# An antibody Fv against a DJ-1/PfpI family protein

The target was a DJ-1/PfpI family protein from Pseudomonas aeruginosa.

Target sequence: MPEPRLIACLIYPDVMSLDVTGPLQVFASANVERQRQGLPPFYRIQVLGERSEAVPSSAGIRICADLAWRDCPPESLDTLLVPGGLGVEAQTRNADLLAWLKAAEPCIRQLGSVCS

Starting Fv, numbered sequentially along each chain: VH: EVQLQESGPSLVKPSQTLSLTCSVTGDSISIYAWSWIRKFPGNKLEYMGYITRRGDSYYHPSLKSRISITRDTSKNQHYLQLSSVTTEDTATYYCANPSAIYWGEGTLVTVSA VL: DIVLTQSPATLSVTPGDSVSLSCRASQSVSKTLHWYQQKSHESPRLLIKYASSLESGIPSRFSGSGSGTDFTLSINSVETEDFGMYFCQQGEDKLPTFGGGTKLEIK

Predicted starting complex, target first:
């Protein structure tokens, strides 16, 4: 019996909201179709941020992180999505986040960036 | 909730291969990626190695010639094999996820003639 | 290998005391340093991750600080269930290493 694949999306201040919601909606729609068939979901979706709180996007809407990235074991991930946005440059200077990403890369099936 | 259970012989003779199994129940974070950690007499901990979700293995350099960490995802089991054991391999062996958040109960393995 | 040196090797205290345990790394591990507690006949339990982030379910009397090579685990008002071994672990390299441990004992 296959387990759901863990799909995580990292968010940060001034993230491009479409780069978050677009890809995640594709995974969510697959789960909806599985539910219509009475089957277990394909995916478990989590939004990761610096803290479990609302994060402002560049579109003016807030996106809630489900979990702080420090609380997500990197080896648990199937897929990690790193969206673009005006705030990405600040994240390149976040040494703890970069160390976490370095630990995650060899463990995950798929690491992806999203551009708009 | 993740549950981890080590199993295997508690006594192994020198020069033989030590073989341990870890059975996993719970969510997906513990099914594919796995580590083995041992505690020697005298309270020293050694991270022996781990296998990733993609199947890549990373081993302690001192063990690399005689260690194998493998898995069977259809059985939710992970395996440790340590060849050519000596009395210096006597330790309590733990299975754990690679981030070492979830630990098994540990099993004492004694290497003695 | 990144060597972690813990001090003191043993720390004898009375319940209610506040204590600090030291972990020094042979080279920088940035903030990728974690703290574990192991009581007699139990498996290690994660207390602090990434130098200062408290693991869920761990009492707030535990705290961590440090970066680079010098790290401290602090326990404010030690309780009787806190006695046991404490280990630091670096996760900067692909292969983690552990410190030699500090034994926290009564009196």
């Amino acid at each position: 019996m296959p387990e759901p694949r863990l799909i995580a999306c990292l968010i940060y201040p001034d993230v491009m909201s479409l780069d978050v919601t677009g890809p995640l909606q594709v995974f969510a729609s697959a789960n909806v179709e599985r539910q219509r068939q009475g089957l277990p979901p394909f995916y478990r979706i989590q939004v990761l941020g610096e803290r479990s709180e609302a994060v402002p996007s560049s579109a003016g809407i807030r996106i809630c992180a489900d979990l702080a990235w420090r609380d997500c074991p990197p080896e648990s991930l199937d897929t990690l999505l790193v969206p673009g946005g005006l705030g990405v440059e600040a994240q390149t200077r976040n040494a703890d986040l970069l160390a976490w990403l370095k630990a995650a890369e060899p463990c995950i099936r798929q690491l992806g960036s999203v551009c708009s | 909730e993740v549950q981890l259970q080590e199993s295997g012989p508690s006594l192994v003779k020198p020069s033989q291969t030590l073989s341990l199994t870890c059975s996993v129940t719970g969510d997906s974070i513990s099914i594919y990626a796995w580590s083995w950690i041992r505690k020697f007499p005298g309270n020293k901990l050694e991270y022996m190695g781990y296998i990733t979700r993609r199947g890549d293995s990373y081993y302690h350099p001192s063990l690399k010639s005689r260690i194998s960490i493998t898995r069977d995802t259809s059985k939710n089991q992970h395996y440790l094999q340590l060849s050519s054991v000596t009395t210096e391999d006597t330790a309590t062996y733990y299975c754990a996820n690679p981030s070492a958040i979830y630990w098994g109960e540990g099993t004492l393995v004694t290497v003695s003639a | 290998d990144i060597v972690l040196t813990q001090s003191p090797a043993t720390l004898s205290v009375t319940p209610g005391d506040s204590v600090s345990l030291s972990c020094r790394a042979s080279q920088s591990v940035s903030k990728t340093l974690h703290w574990y507690q192991q009581k007699s006949h139990e498996s290690p339990r994660l207390l602090i991750k990434y130098a200062s982030s408290l693991e869920s379910g761990i009492p707030s009397r535990f705290s961590g600080s440090g970066s680079g090579t010098d790290f401290t685990l602090s326990i404010n008002s030690v309780e009787t269930e806190d006695f046991g071994m404490y280990f630091c672990q670096q996760g900067e390299d692909k292969l983690p290493t552990f410190g030699g441990g500090t034994k926290l004992e009564i009196k």

All structures and effects here were computed by comparing predicted interfaces, and none was measured.

## Heavy CDR3 and the light-chain loops

The first mutant changed heavy serine 99 to threonine. Ser99 had hydrogen-bonded to target Glu75 through both backbone and side chain. The mutant ranked lower and could not be placed reliably on the target. Threonine keeps the hydroxyl and adds only a methyl group, so the cause was unclear.

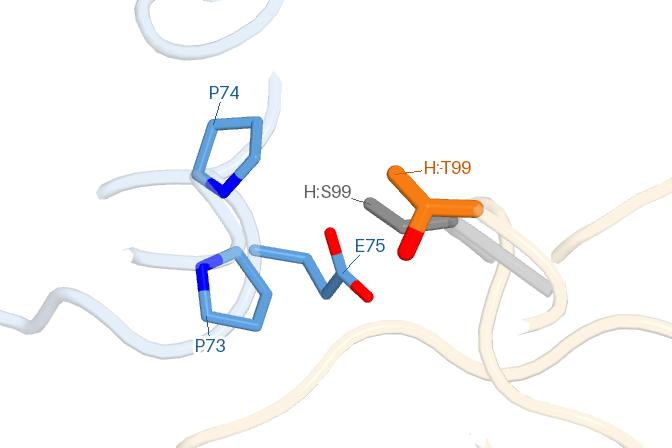
Heavy serine 99 to threonine, overlaid on the earlier pose near target Pro73, Pro74 and Glu75, with the old side chain gray, the new one orange and target residues blue. These views use one predicted model apiece and draw its polar contacts as dashes; a bond that most other predictions lack is treated as absent in the text.

Next came heavy aspartate 27 to serine, heavy isoleucine 101 to glycine and light tyrosine 50 to histidine. Asp27 had grazed target Glu3, Ile101 had rested on Pro73, and Tyr50 had lain against Arg70 and Trp100. Computed binding went down, and the pose became uncertain. Lost nonpolar surface may have contributed, though no single replacement could be blamed.

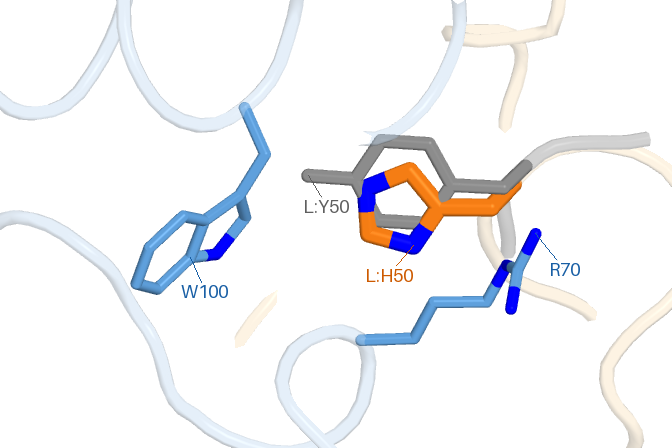
Light tyrosine 50 to histidine, overlaid on the earlier pose beside target Arg70 and Trp100.

Heavy isoleucine 101 to arginine was paired with light lysine 31 to serine, at positions touching target Pro73 and Asp96 respectively. This mutant ranked higher and became the running best. Arg101 kept the Pro73 contact and hydrogen-bonded to the backbone of target Arg70, while Ser31 bonded to Asp96 through backbone and side chain. Either gain in polar contact could have been responsible.

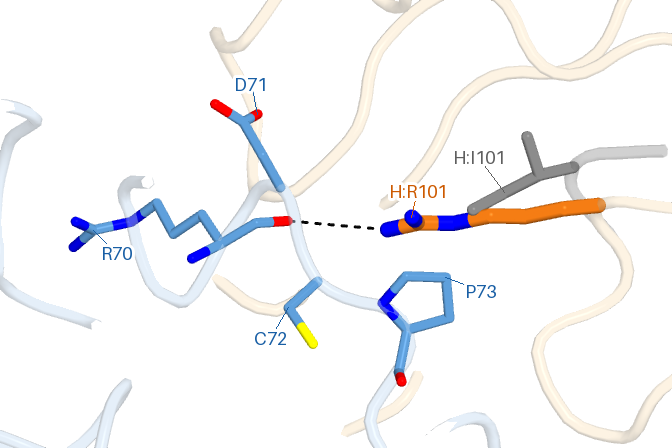
Heavy isoleucine 101 to arginine, with target Arg70, Asp71, Cys72 and Pro73.

Light Glu92 had only brushed target Ala99 and Lys102. Changing glutamate 92 to aspartate left the ranking about level, and the running best stood. Asp92 still skimmed Ala99, suggesting that the length of this peripheral acid mattered little.

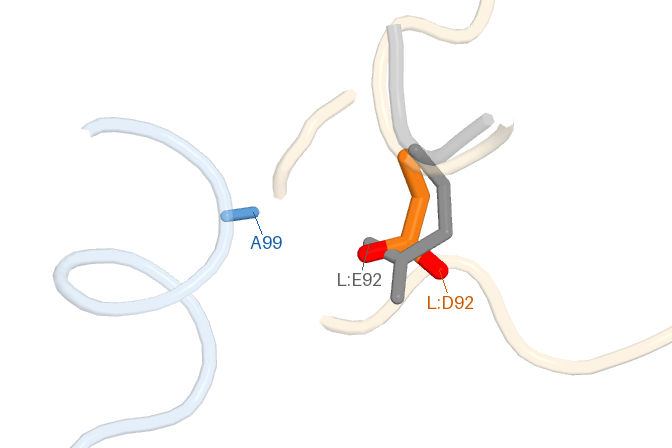
Light glutamate 92 to aspartate, beside target Ala99.

## Heavy CDR2 and the target's Pro106 region

Heavy tyrosine 50 to isoleucine, heavy tyrosine 58 to isoleucine and light serine 31 to alanine were combined. The tyrosines had rested against target Cys107 and Pro106 respectively, and Ser31 had bonded to Asp96. Computed binding fell steeply, leaving no trustworthy pose. Two rings and a bonding hydroxyl had gone at once, so the cause could not be singled out.

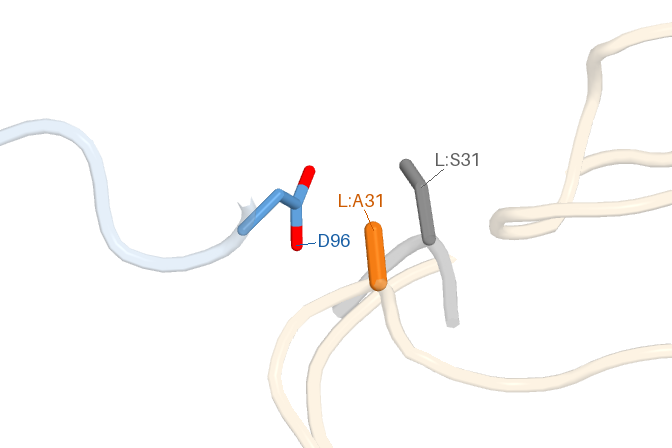
Light serine 31 to alanine, beside target Asp96.

Another mutant changed heavy threonine 52 to valine, arginine 54 to tyrosine and arginine 101 to phenylalanine. Thr52 had bonded to the backbone of target Pro106, Arg54 to the backbones of Glu105 and Ile108, and Arg101 to that of Arg70. Arg54 had also formed a salt bridge with Glu105.

It ranked lower. Val52 touched target Cys107, Tyr54 leaned on Ile108 and Arg109, and Phe101 scarcely reached Arg70 and Pro73. Nonpolar contact apparently could not repay the lost polar bonds.

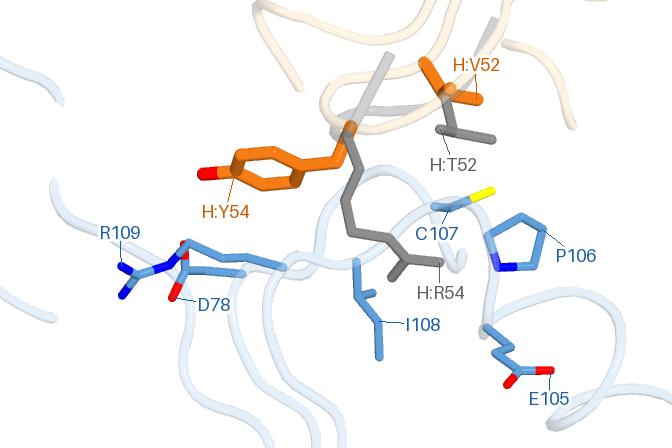
Heavy arginine 54 to tyrosine and threonine 52 to valine, with target Asp78 and Glu105 through Arg109.

Heavy tyrosine 32 to aspartate, arginine 54 to proline and serine 99 to threonine followed. Tyr32 had bonded to target Glu3, Arg54 to Glu105 and Ile108, and Ser99 to Glu75. The ranking dropped sharply, and no dependable pose emerged. Proline cannot donate hydrogen bonds and aspartate might repel Glu3, but neither effect was isolated.

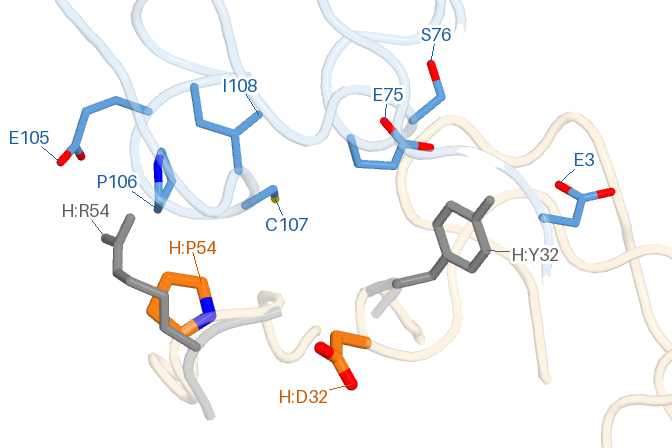
Heavy arginine 54 to proline and tyrosine 32 to aspartate, overlaid on the earlier pose with target Glu3, Glu75, Ser76 and Glu105 through Ile108.

Heavy tyrosine 50 to isoleucine was then tested alone, removing the ring beside target Cys107. Computed binding went far down, and the placement was again unreliable. This replacement could therefore account for the earlier triple mutant that contained it. A shorter, branched side chain probably could not supply the ring's broad surface.

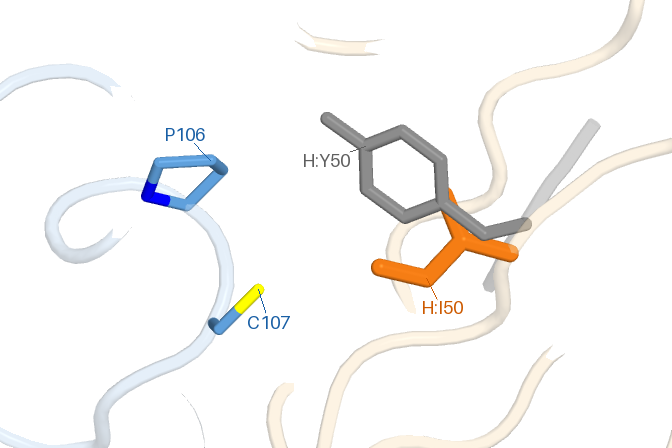
Heavy tyrosine 50 to isoleucine, near target Pro106 and Cys107.

## The light-chain face and heavy CDR1

Heavy aspartate 27 to glutamate accompanied light tyrosine 50 to arginine. Asp27 had sat near the like charge of target Glu3, and Tyr50 against Trp69 and Arg70. The pair ranked much lower, with an unresolved pose. Trading a ring for a positive charge beside target Arg70 was a plausible cause, as was lengthening the acid near Glu3.

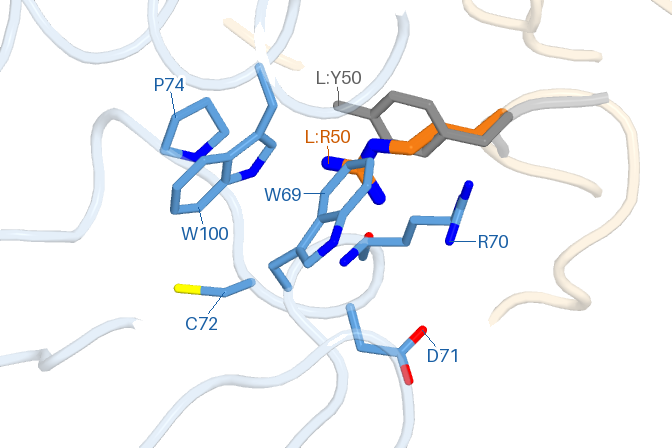
Light tyrosine 50 to arginine, overlaid on the earlier pose among target Trp69, Arg70, Pro74 and Trp100.

Light glutamate 92 to valine revisited the fringe by target Ala99 and Lys102. Computed binding went up, making this the running best. Val92 had no lasting target contact, but light Thr32 gained a backbone hydrogen bond to Asp96. Light Ser31 lost its side-chain bond there, and heavy Arg54 its salt bridge. Since aspartate had changed little, shedding the negative charge may have helped indirectly.

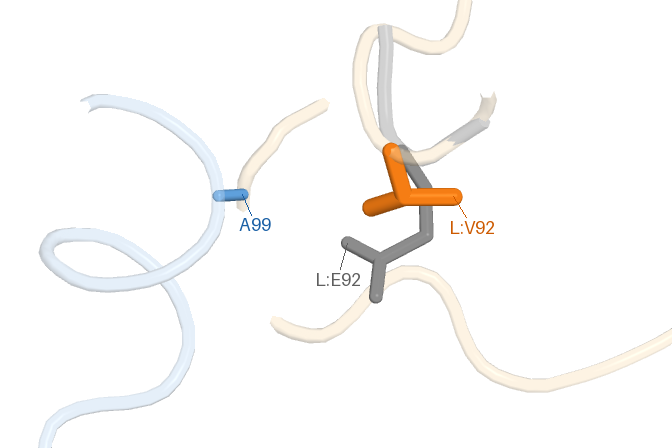
Light glutamate 92 to valine, near target Ala99.

Heavy Ser28 had hydrogen-bonded to target Glu3. With serine 28 changed to tyrosine, computed binding held about steady, and the replacement was not kept. The ring lay against Glu3 instead, and heavy Arg54 regained its salt bridge with Glu105. The serine's bond seemed dispensable.

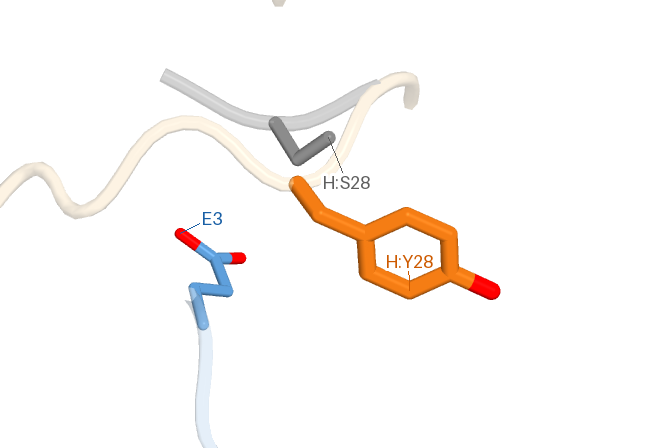
Heavy serine 28 to tyrosine, beside target Glu3.

Light threonine 32 to asparagine altered a residue that had bonded to target Asp96 through both backbone and hydroxyl. This mutant ranked far lower. Asn32 made only glancing contact with Asp96 and Ala99, and heavy Arg54 lost its bond to the Ile108 backbone. Polarity alone seemed insufficient: threonine's compact shape probably positioned the hydroxyl and backbone together.

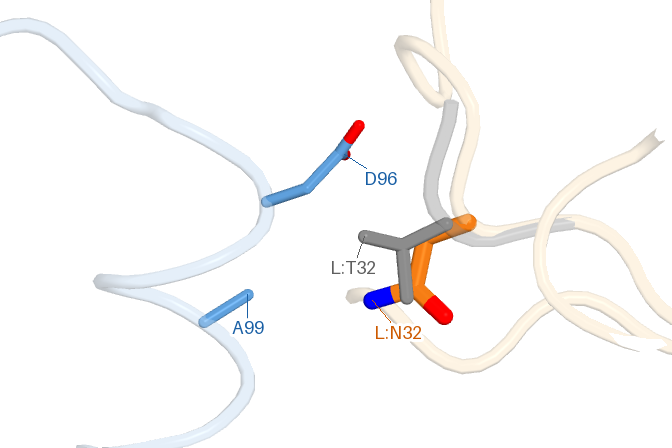
Light threonine 32 to asparagine, with target Asp96 and Ala99.

## Contacts around target Glu75, Asp96 and Pro106

Heavy serine 28 to threonine, arginine 54 to histidine and serine 99 to glycine came together. Ser28 had bonded to target Glu3, Arg54 to the backbones of Glu105, Pro106 and Ile108, and Ser99 to Glu75. Computed binding declined. Thr28 merely rested on Glu3, His54 kept the Ile108 bond and touched Arg109, and Gly99 lost steady contact. The thinner hydrogen-bond network was the likely cost.

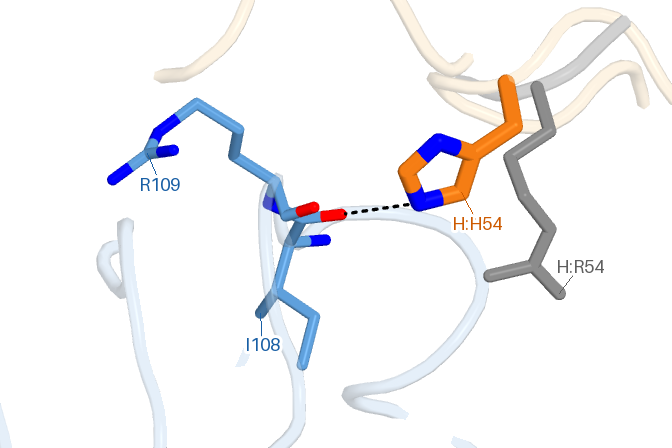
Heavy arginine 54 to histidine beside target Ile108 and Arg109, with the old binder overlaid on the new pose.

The next mutant carried heavy threonine 52 to serine, heavy proline 98 to phenylalanine and light threonine 32 to alanine. Thr52 had engaged target Pro106 and Cys107, Pro98 had touched Glu75, and Thr32 had bonded to Asp96. It ranked well below the running best. The pose moved, with Ser52 on Pro106 and Phe98 against Ala103, Pro106 and Cys107. Ala32 lost the Asp96 bonds, and heavy Asn97 and Ser99 lost bonds to Glu75, probably outweighing the ring's new contacts.

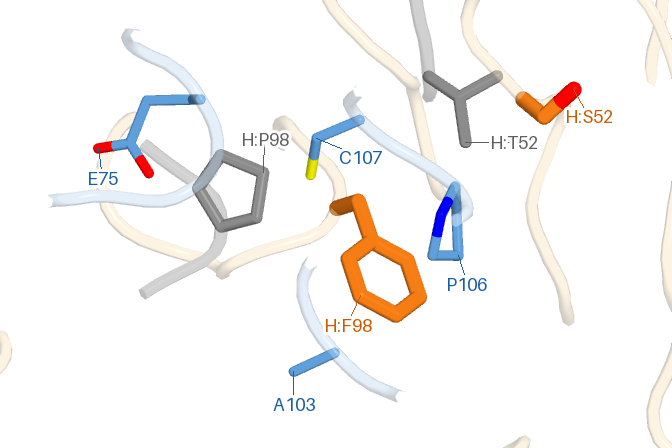
Heavy proline 98 to phenylalanine and threonine 52 to serine, with target Glu75, Ala103, Pro106 and Cys107.

Light tyrosine 50 to glutamine was joined by light glycine 91 to isoleucine. Tyr50 had covered target Trp69 and Arg70, while Gly91 had just reached Ala99. A large fall in computed binding followed, and the pose was undetermined. Loss of the ring again coincided with a decline, although crowding at position 91 was also possible.

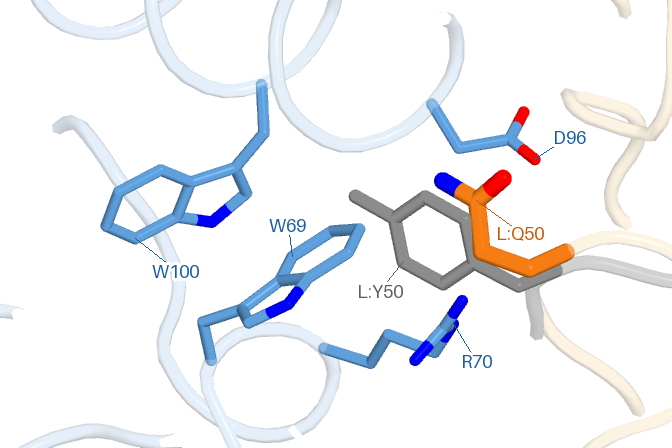
Light tyrosine 50 to glutamine, overlaid on the earlier pose with target Trp69, Arg70, Asp96 and Trp100.

Heavy asparagine 97 to serine and light threonine 32 to tyrosine replaced the hydrogen-bond partners of target Glu75 and Asp96 respectively. The mutant ranked much lower and had no credible placement. This fitted a need for threonine at light 32, but the shorter Ser97 might also have failed to reach Glu75.

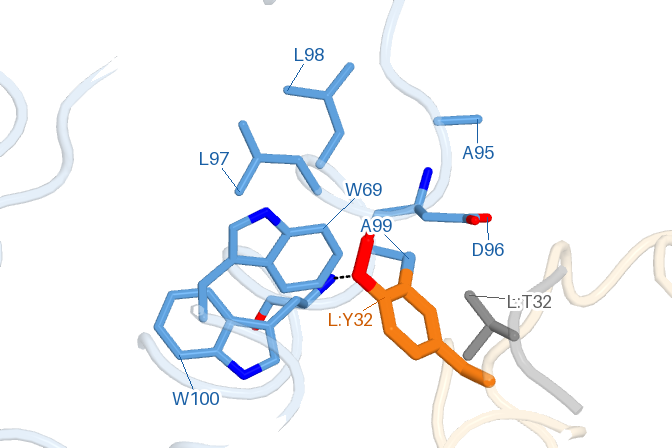
Light threonine 32 to tyrosine, with target Trp69 and Ala95 through Trp100.

Heavy serine 30 to glutamate, tyrosine 32 to glutamine and serine 99 to threonine were then combined. Ser30 had skimmed target Glu3 and Ser76, Tyr32 had by now no stable contact, and Ser99 had bonded to Glu75. Computed binding rose, and all three entered the running best.

The pose shifted. Glu30 and Gln32 held no steady contacts, while Thr99 kept a hydrogen bond to Glu75 and rested on Pro74. Heavy Arg53 gained a backbone-to-backbone bond with target Pro106, and heavy Thr52 lost its own bond there. Thr99 alone had ranked lower in the starting design, so its effect probably depended on its surroundings.

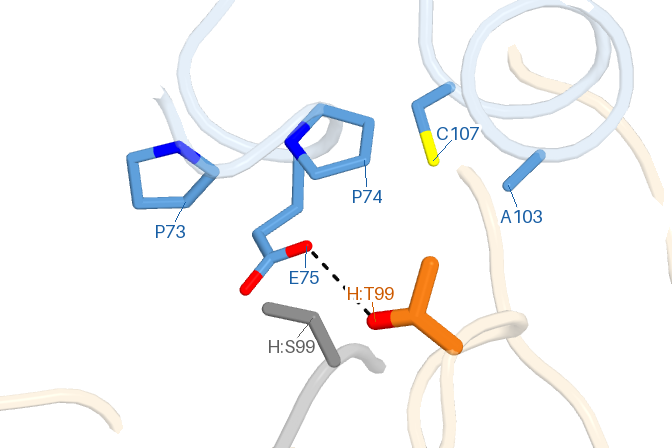
Heavy serine 99 to threonine, with target Pro73, Pro74, Glu75, Ala103 and Cys107.

Heavy threonine 52 to serine and proline 98 to arginine changed two residues now lying against target Pro106. The ranking hardly moved, and neither was carried forward. Ser52 preserved that contact, while Arg98 touched both Pro106 and Cys107, suggesting some tolerance for size in this pose.

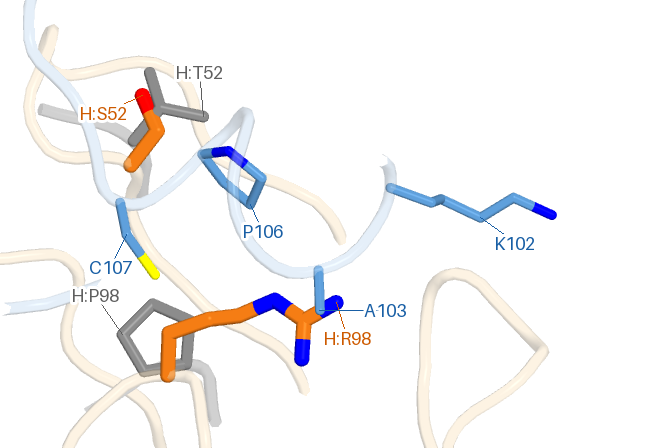
Heavy proline 98 to arginine and threonine 52 to serine, with target Lys102, Ala103, Pro106 and Cys107.

## The assembled interface

The best design overall carried heavy Glu30, Gln32, Thr99 and Arg101 with light Ser31 and Val92. It ranked far above the start, with a confidently predicted interface.

Final Fv: VH: EVQLQESGPSLVKPSQTLSLTCSVTGDSIEIQAWSWIRKFPGNKLEYMGYITRRGDSYYHPSLKSRISITRDTSKNQHYLQLSSVTTEDTATYYCANPTARYWGEGTLVTVSA VL: DIVLTQSPATLSVTPGDSVSLSCRASQSVSSTLHWYQQKSHESPRLLIKYASSLESGIPSRFSGSGSGTDFTLSINSVETEDFGMYFCQQGVDKLPTFGGGTKLEIK

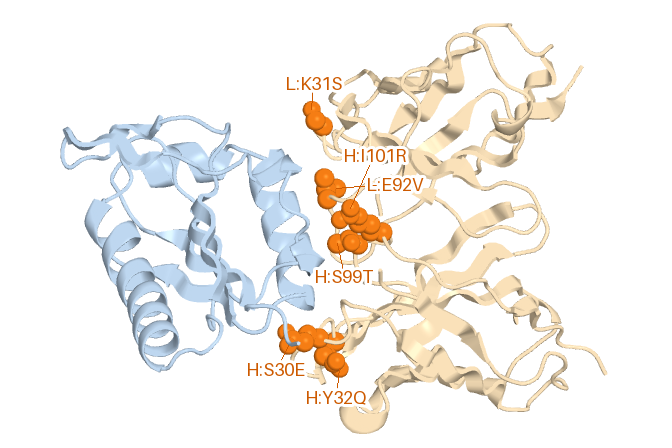
The whole final complex, with the target pale blue, the binder pale orange and side chains that differ from the start as orange spheres.

The predictions favored polar partners for the target's acidic residues. Target Asp96 was held by light Ser30, the backbone of Ser31 and especially Thr32, a compact hydroxyl-bearing residue. Target Glu75 took a hydrogen bond from heavy Thr99 and a salt bridge from Arg101. Heavy Arg53 and Arg54 paired with target Asp78 and Glu105 and bonded to exposed backbone nearby, although Arg53 was never varied.

Aromatic rings were favored at heavy 50, beside target Pro106 and Cys107, and at light 50, against Trp69 and Arg70. The evidence was firmer for the heavy tyrosine, which was replaced on its own. At light 92, valine was preferred to an acid, while heavy 28 tolerated either serine or tyrosine.

The predictions argued against removing either Tyr50 ring, replacing light Thr32, or exchanging heavy Arg54 and the bonds to target Glu75 for nonpolar contact, though several of these lessons rested on combined replacements.